Interviewer: An aspartate on one of the target's helices sits in the middle of this site. The target is a DUF4160 domain-containing protein from Butyrivibrio proteoclasticus: MPSFPNLLGFKIFIWSNEGCPLEPAHIHVTDNIPSKNATKFWILSNGKVELASNGSHLSEKDLSRLKRALEDYTDVYVAKWEAYHNVKATFHDKMN

The starting binder is an antibody Fv: VH: QVQLVESGGGLVKPGGSLRLSCVSSGFLLNIFVMSWVRQAPGGGLEWVANIDGEGGSVYYVDSVKGRFTSSRDNTKNSLFLQLNSLRAEDTGIYYCTRLGFFTSNWGQGTLVTVSS VL: DVVLTQSPLSLPVILGQPASISCRSSQSLVSNYGYNLLNWFQQRPGQSPRRLIYKASNRASGVPERFSGSGSGTDFTLEISRVEAEDVGIYYCMQNVQNPWTFGQGTKVEIK

Backbone model:
Amino acid sequence: MPSFPNLLGFKIFIWSNEGCPLEPAHIHVTDNIPSKNATKFWILSNGKVELASNGSHLSEKDLSRLKRALEDYTDVYVAKWEAYHNVKATFHDKMN
Amino acid sequence: QVQLVESGGGLVKPGGSLRLSCVSSGFLLNIFVMSWVRQAPGGGLEWVANIDGEGGSVYYVDSVKGRFTSSRDNTKNSLFLQLNSLRAEDTGIYYCTRLGFFTSNWGQGTLVTVSS
Amino acid sequence: DVVLTQSPLSLPVILGQPASISCRSSQSLVSNYGYNLLNWFQQRPGQSPRRLIYKASNRASGVPERFSGSGSGTDFTLEISRVEAEDVGIYYCMQNVQNPWTFGQGTKVEIK
Repeated sequence: MPSFPNLLGFKIFIWSNEGCPLEPAHIHVTDNIPSKNATKFWILSNGKVELASNGSHLSEKDLSRLKRALEDYTDVYVAKWEAYHNVKATFHDKMN
Repeated sequence: QVQLVESGGGLVKPGGSLRLSCVSSGFLLNIFVMSWVRQAPGGGLEWVANIDGEGGSVYYVDSVKGRFTSSRDNTKNSLFLQLNSLRAEDTGIYYCTRLGFFTSNWGQGTLVTVSS
Repeated sequence: DVVLTQSPLSLPVILGQPASISCRSSQSLVSNYGYNLLNWFQQRPGQSPRRLIYKASNRASGVPERFSGSGSGTDFTLEISRVEAEDVGIYYCMQNVQNPWTFGQGTKVEIK
């Protein structure tokens, strides 16, 4: 399970047990123990992020702060995503 | 806001040395590949060094290998380029830059002039 | 090293008209993941370079829609659909598929 430096006190990671077919590039965030159901952000084709689900039950204030902070690091997240899965990433905003 | 500010350029004689600095803000320096790029007076651009993140492996272009050394101090958000055994062809504007999948950040550059 | 050859090297343009710049690579710029790792940079007089296009055809954030990139493998094109006065400067193609990363010679765009 690839992980990254914490942002705003939250753990940032790629969940290692992805199903098939492989989803568009995304990152998980939690203030607790990493899990497959942790808060998830899609990484978009322009390097921005979009909330996919809020399984860690983060506040709207924290989600907004995380969105802004994560967007500075999407280069690193996509690079690690592609290396970990050994494929070209697809992006949620470019599906079809 | 992301900023990169270079300093340390100046006029130096052939064979001399300079130490360039790049101070970064607005991102975690230690997880990005950073680069030094120089621009000759005629406009030609050359990637001089690529510096990997934490752990600090550096690729140098052959024309500077053995003469230039790059390092980083993540506690000071700083990247450095030590220029030794300078030659006239090293004259140019030196930029520090972050080039990634989605981002391209450049400083304003610092001028190095190598002249008798 | 990968050599990038730009054409033309000097490009006088008329305001409001299209302009096109070619970049040819000595080697394929296709990465292990299938991306064409060719970038286009603009350098206005007195400024640092600014990336316009990445991965051959993707506009960088804040870049006007009049800029577009195309091509694959070894042949790439930057197009400006309607040239504006602010587009004066030098345009470089650049590859980051292998070290050393390299630039083309530059194309100077001037209003004429």

How do they meet?

Designer: That aspartate, D75, hydrogen-bonds to H:F101, H:F102 and H:T103 in CDR-H3. CDR-H1 covers Y73 and V76, while CDR-L1 reaches E82 and K88. H: and L: mark the heavy and light chains, each numbered sequentially, and unprefixed residues are the target's. Every structure and effect on binding here is computed rather than measured.

Interviewer: Each step builds on the best design so far. What do H:I31T, H:F101L, H:F102G and L:Y33R do?

Designer: Predicted affinity decreases sharply, and no reliable pose remains. Glycine removes the H:F102 ring from a patch including G47, T74, V78 and F91. That is plausibly costly, but the other swaps also alter contact residues.

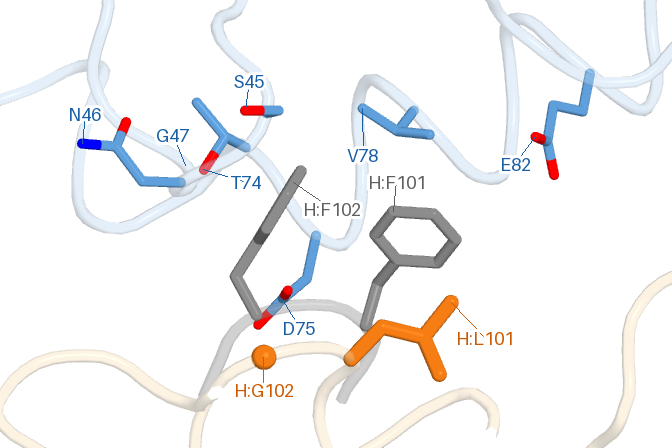
H:F102G and H:F101L overlaid on the earlier pose near G47, D75 and V78, with old side chains gray, new ones orange and target residues blue. These views use one predicted model apiece and draw its polar contacts as dashes; the text goes by what most predictions agree on, which may be fewer bonds.

Interviewer: And H:G26Y, H:G100D, H:T103V and L:G34R?

Designer: They are predicted to destabilize the complex greatly, leaving its geometry uncertain. Valine lacks the hydroxyl H:T103 offers D75, and H:D100 may repel that same carboxylate.

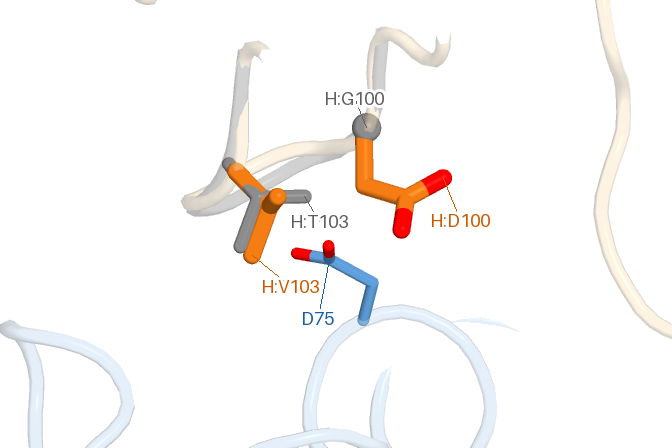
H:T103V and H:G100D overlaid on the earlier pose beside D75.

Interviewer: What about H:F102H with H:T103K?

Designer: It is a far poorer predicted binder, with no dependable pose. Lysine might seem to suit D75, but it is much longer than threonine, and histidine makes the neighboring ring more polar. Either could spoil the fit.

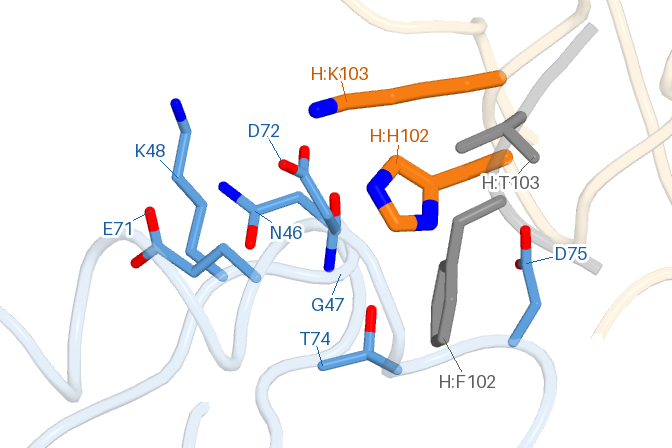
H:F102H and H:T103K overlaid on the earlier pose near G47, T74 and D75.

Interviewer: H:F101Y alone?

Designer: Predicted affinity is about the same. The ring still lies against D75, V78 and F91, and its new hydroxyl bonds to E82. That bond may only repay the cost of taking both groups away from water.

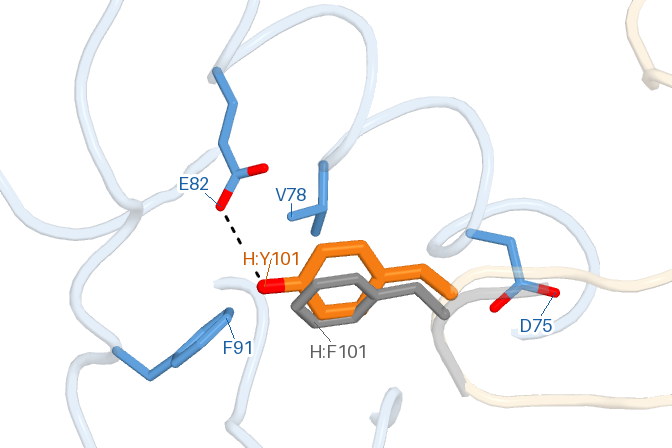
H:F101Y with D75, V78, E82 and F91.

Interviewer: In the light chain, L:Y35R and L:Y54V?

Designer: The pair is expected to reduce affinity severely. L:Y35 bonds to E82, and framework residue L:Y54 to the S45 backbone. Both hydroxyls go, and arginine might be repelled by K88, though the pose is too uncertain to tell.

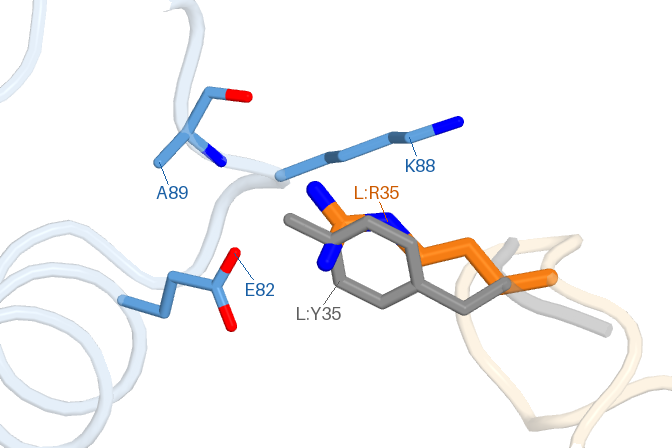
L:Y35R overlaid on the earlier pose near E82 and K88.

Interviewer: How about L:Y35E, with H:F27V?

Designer: Predicted binding hardly changes, so the starting design stays. L:E35 trades the E82 hydrogen bond for a salt bridge with K88, but sits near the like charge of E82. H:V27 rests against D72 and Y73, and H:R98 gains a salt bridge to D75, while H:L28 and H:T103 lose packing. Gains and losses may cancel.

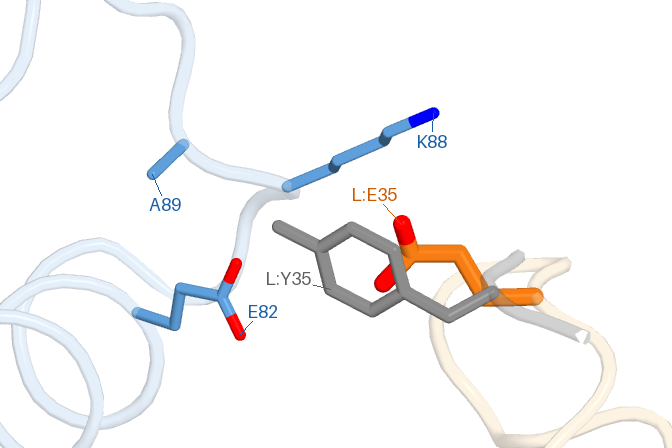
L:Y35E with E82, K88 and A89.

Interviewer: What happens with H:L28Y and H:F101Y together?

Designer: Predicted affinity increases greatly, making this the best design so far. H:Y28 meets Y73 much as leucine does. H:Y101 bonds to E82 but loses its backbone bond to D75, which gains a salt bridge from H:R98. Both new interactions also appear in neutral steps, so the contacts don't fully explain the gain.

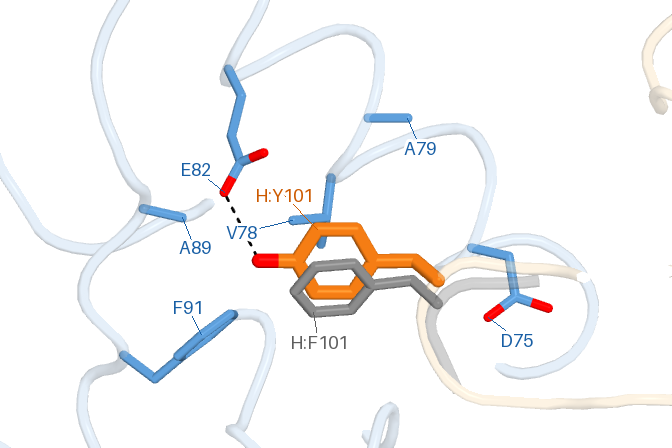
H:F101Y among D75, V78, A79, E82 and F91.

Interviewer: From there, H:Y28G?

Designer: Predicted affinity holds level, and tyrosine stays. Glycine gives up the packing against Y73 but keeps the backbone hydrogen bond to it, which suggests the ring is dispensable here.

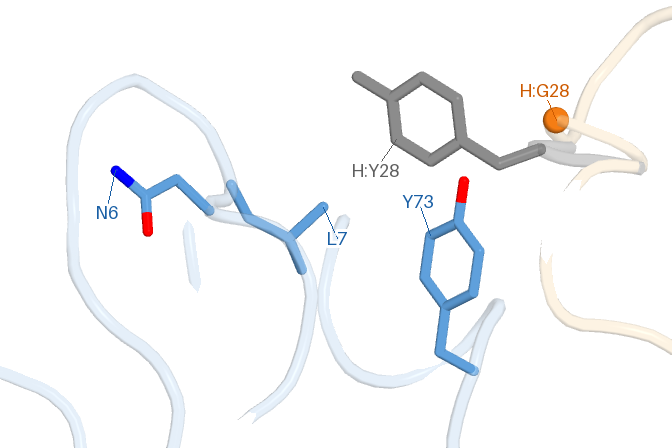
H:Y28G with N6, L7 and Y73.

Interviewer: And L:Y33L?

Designer: It is predicted to strengthen binding, and is carried forward. In the current design the tyrosine touches E82 and N86. Leucine keeps both and adds V87, perhaps because a compact, branched side chain fits this target loop more closely.

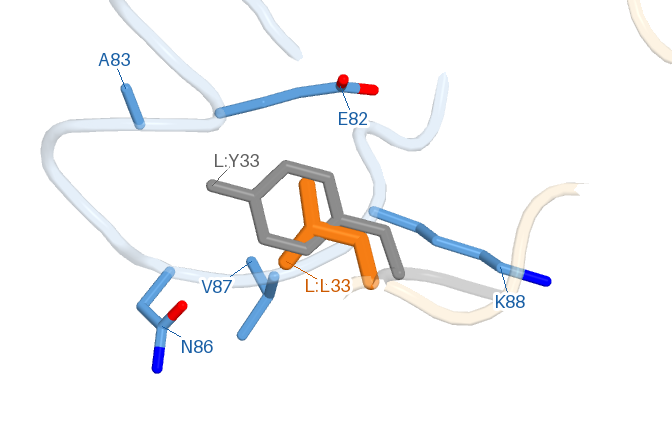
L:Y33L with E82, N86 and V87.

Interviewer: What does H:S57T do in CDR-H2?

Designer: Expected affinity is essentially unchanged, so serine stays. Neither residue makes lasting contact with the target.

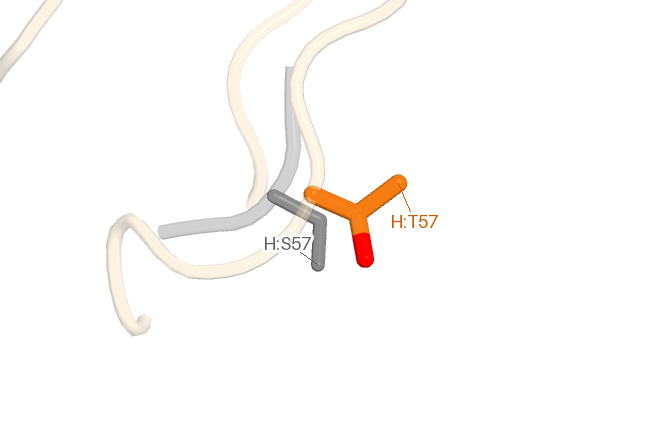
H:S57T, with no target residue near enough to draw.

Interviewer: Now H:Y28I, H:G53P, H:G55S and L:N96D?

Designer: This is a better predicted binder, and all four swaps are kept. H:I28 retains the backbone bond to Y73 and nestles against P5 and Y73. At D75, H:Y101 regains its backbone bond and H:T103 gains packing. The other three swaps, in CDR-H2 and CDR-L3, lie off the interface but might shape the loops, so none can take sole credit.

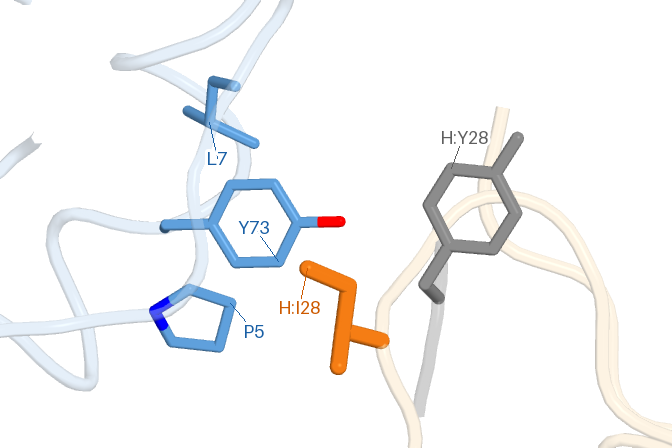
H:Y28I with P5, L7 and Y73.

Interviewer: What of H:G26R, H:T103V, L:Y35E and L:Y54A?

Designer: They are predicted to weaken binding. H:R26 gains a salt bridge with D72, but H:V103 loses the hydrogen bonds to D75, and L:E35 faces E82 with a like charge instead of a hydrogen bond. H:I28 also loses its packing, and L:G34 its backbone bond to K88. The new bridge apparently cannot compensate.

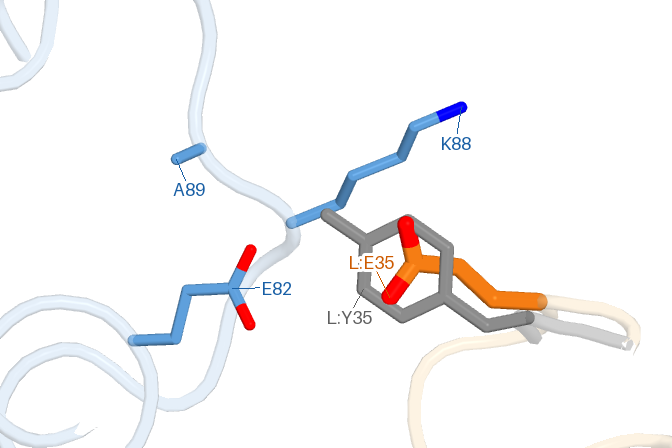
L:Y35E beside E82 and K88.

Interviewer: And H:F32V, H:F102L, H:T103V and L:N32D?

Designer: Predicted affinity decreases steeply. H:L102 keeps only G47 from the broad phenylalanine patch, H:V32 loses V76, and H:V103 lets go of D75. L:D32 makes no lasting contact, and H:Y101 parts from E82. The smaller hydrophobic side chains seem unable to cover what the rings do.

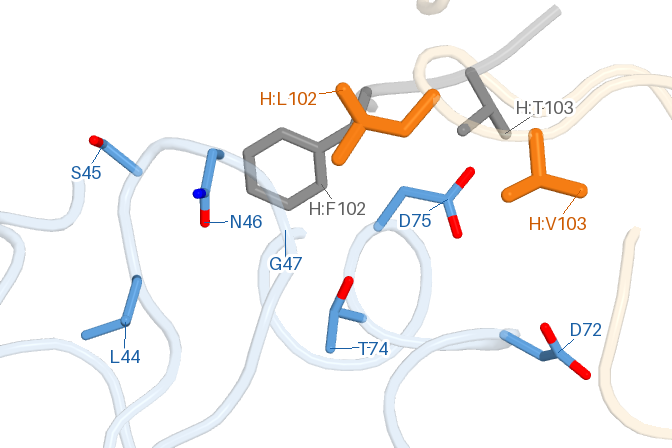
H:F102L and H:T103V with G47, D72, T74 and D75.

Interviewer: How do H:I31F, H:F32P, H:Y101F and L:L33F fare?

Designer: They are predicted to destabilize the complex markedly. H:F31 and H:P32 both lose Y73, the proline only grazes V76, and H:F101 has no hydroxyl for E82. L:F33 adds contact with K88, but L:G34 loses its bond there.

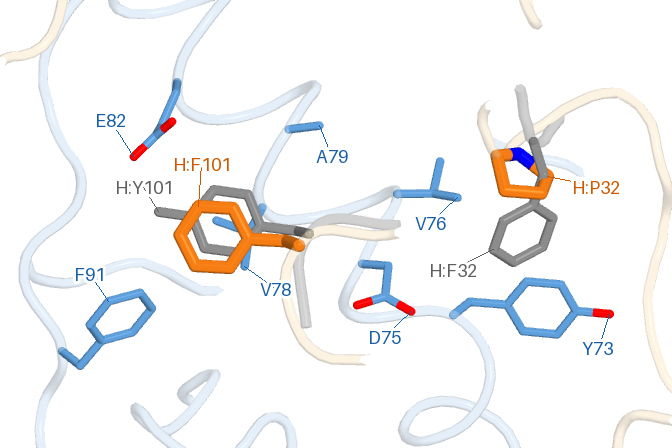
H:Y101F and H:F32P with Y73, V76, V78 and E82.

Interviewer: Suppose H:F32P, H:Y101F and L:L33F come with H:P53G instead?

Designer: That too is a much poorer predicted binder. H:P32 again loses Y73 and H:F101 loses E82, while H:G53 stays off the target. With H:I31 intact this time, suspicion falls on the shared swaps, notably proline, which removes a ring and constrains the backbone.

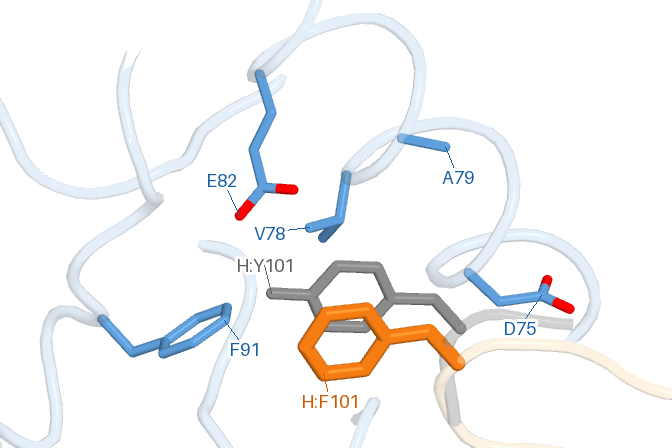
H:Y101F with D75, V78, E82 and F91.

Interviewer: What about H:I31T, H:G100L, L:L33F and L:G34L?

Designer: They are expected to reduce affinity greatly, and no trustworthy pose emerges. The glycines lie next to D75 and K88, where leucines may not fit, and threonine brings polarity to the H:I31 contact with P5, Y73 and V76.

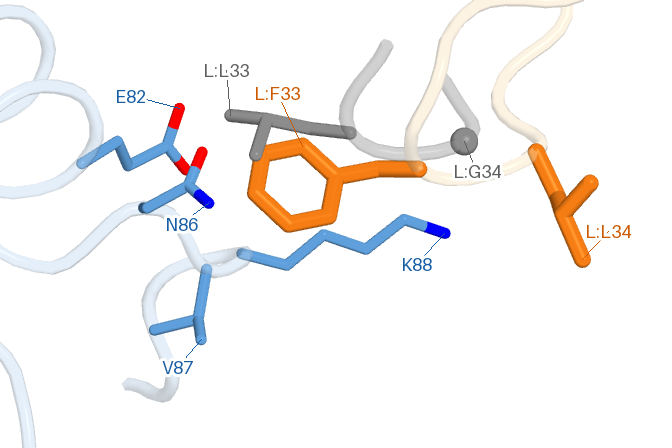
L:L33F and L:G34L overlaid on the earlier pose near E82, N86, V87 and K88.

Interviewer: H:F32L with H:F102M?

Designer: The pair is predicted to weaken binding substantially. H:L32 keeps Y73 but loses V76, and H:M102 holds only N46 and G47. Both remain hydrophobic, so the breadth of a flat ring probably matters at one position or both.

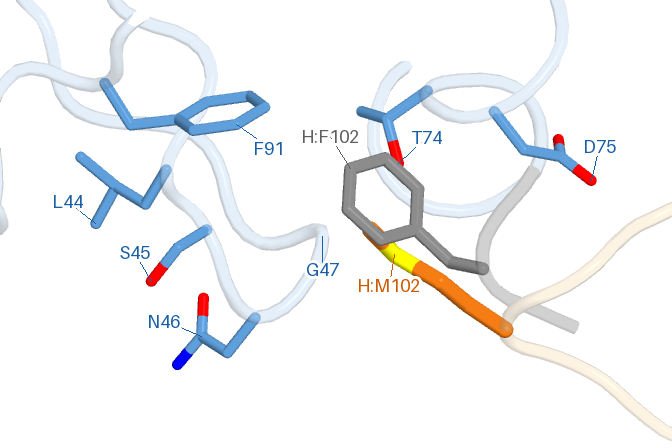
H:F102M with N46, G47, T74 and F91.

Interviewer: And H:Y101H with L:Y54H?

Designer: Predicted affinity decreases. H:H101 keeps V78 and the backbone bond to D75 but loses E82 and F91, and the H:R98 salt bridge goes. L:Y54 has only a glancing contact with S45 to lose, so the shorter heavy-chain ring is the likelier cause.

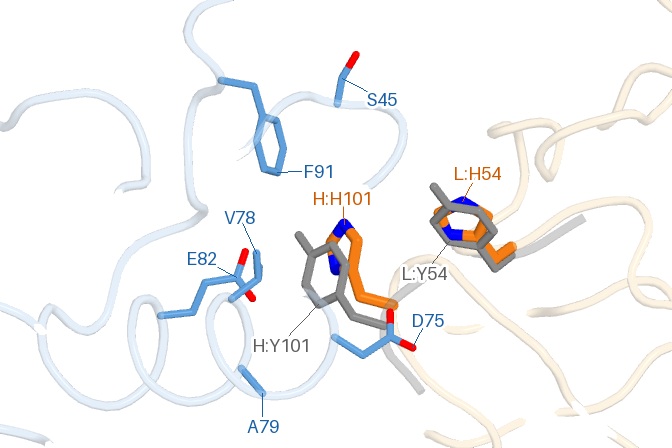
H:Y101H and L:Y54H with S45, D75, V78 and E82.

Interviewer: Which design is best overall?

Designer: The one carrying H:L28I, H:G53P, H:G55S, H:F101Y, L:Y33L and L:N96D. It is a far better predicted binder than the start, with a confidently modelled interface: VH: QVQLVESGGGLVKPGGSLRLSCVSSGFILNIFVMSWVRQAPGGGLEWVANIDPESGSVYYVDSVKGRFTSSRDNTKNSLFLQLNSLRAEDTGIYYCTRLGYFTSNWGQGTLVTVSS VL: DVVLTQSPLSLPVILGQPASISCRSSQSLVSNLGYNLLNWFQQRPGQSPRRLIYKASNRASGVPERFSGSGSGTDFTLEISRVEAEDVGIYYCMQDVQNPWTFGQGTKVEIK

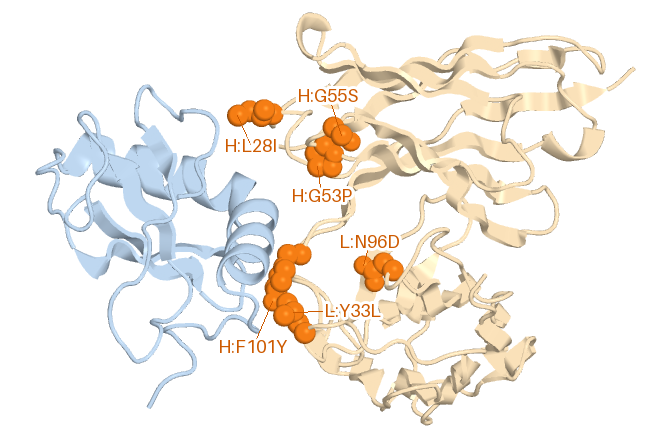
The final complex, with the target pale blue, the binder pale orange and side chains that differ from the start as orange spheres.

Interviewer: So what does this target want from a binder?

Designer: The predictions favor surrounding D75 with CDR-H3 backbone bonds, the hydroxyl of H:T103 and the positive charge of H:R98. Beside these they favor two rings: H:F102 spanning G47, T74, V78 and F91, and H:Y101 reaching E82, although that tyrosine brings no predicted gain alone.

Around P5, Y73 and V76, they favor hydrophobic H:I28 and H:I31 with aromatic H:F32, the first of those positions being tolerant of change. In CDR-L1, they favor compact L:L33 against V87, small L:G34 beside K88 and the L:Y35 hydroxyl at E82.

They argue against shrinking H:F32 or H:F102, replacing H:T103, or putting bulk at H:G100 and L:G34. Those warnings come from combined swaps, so the cost of each alone remains uncertain.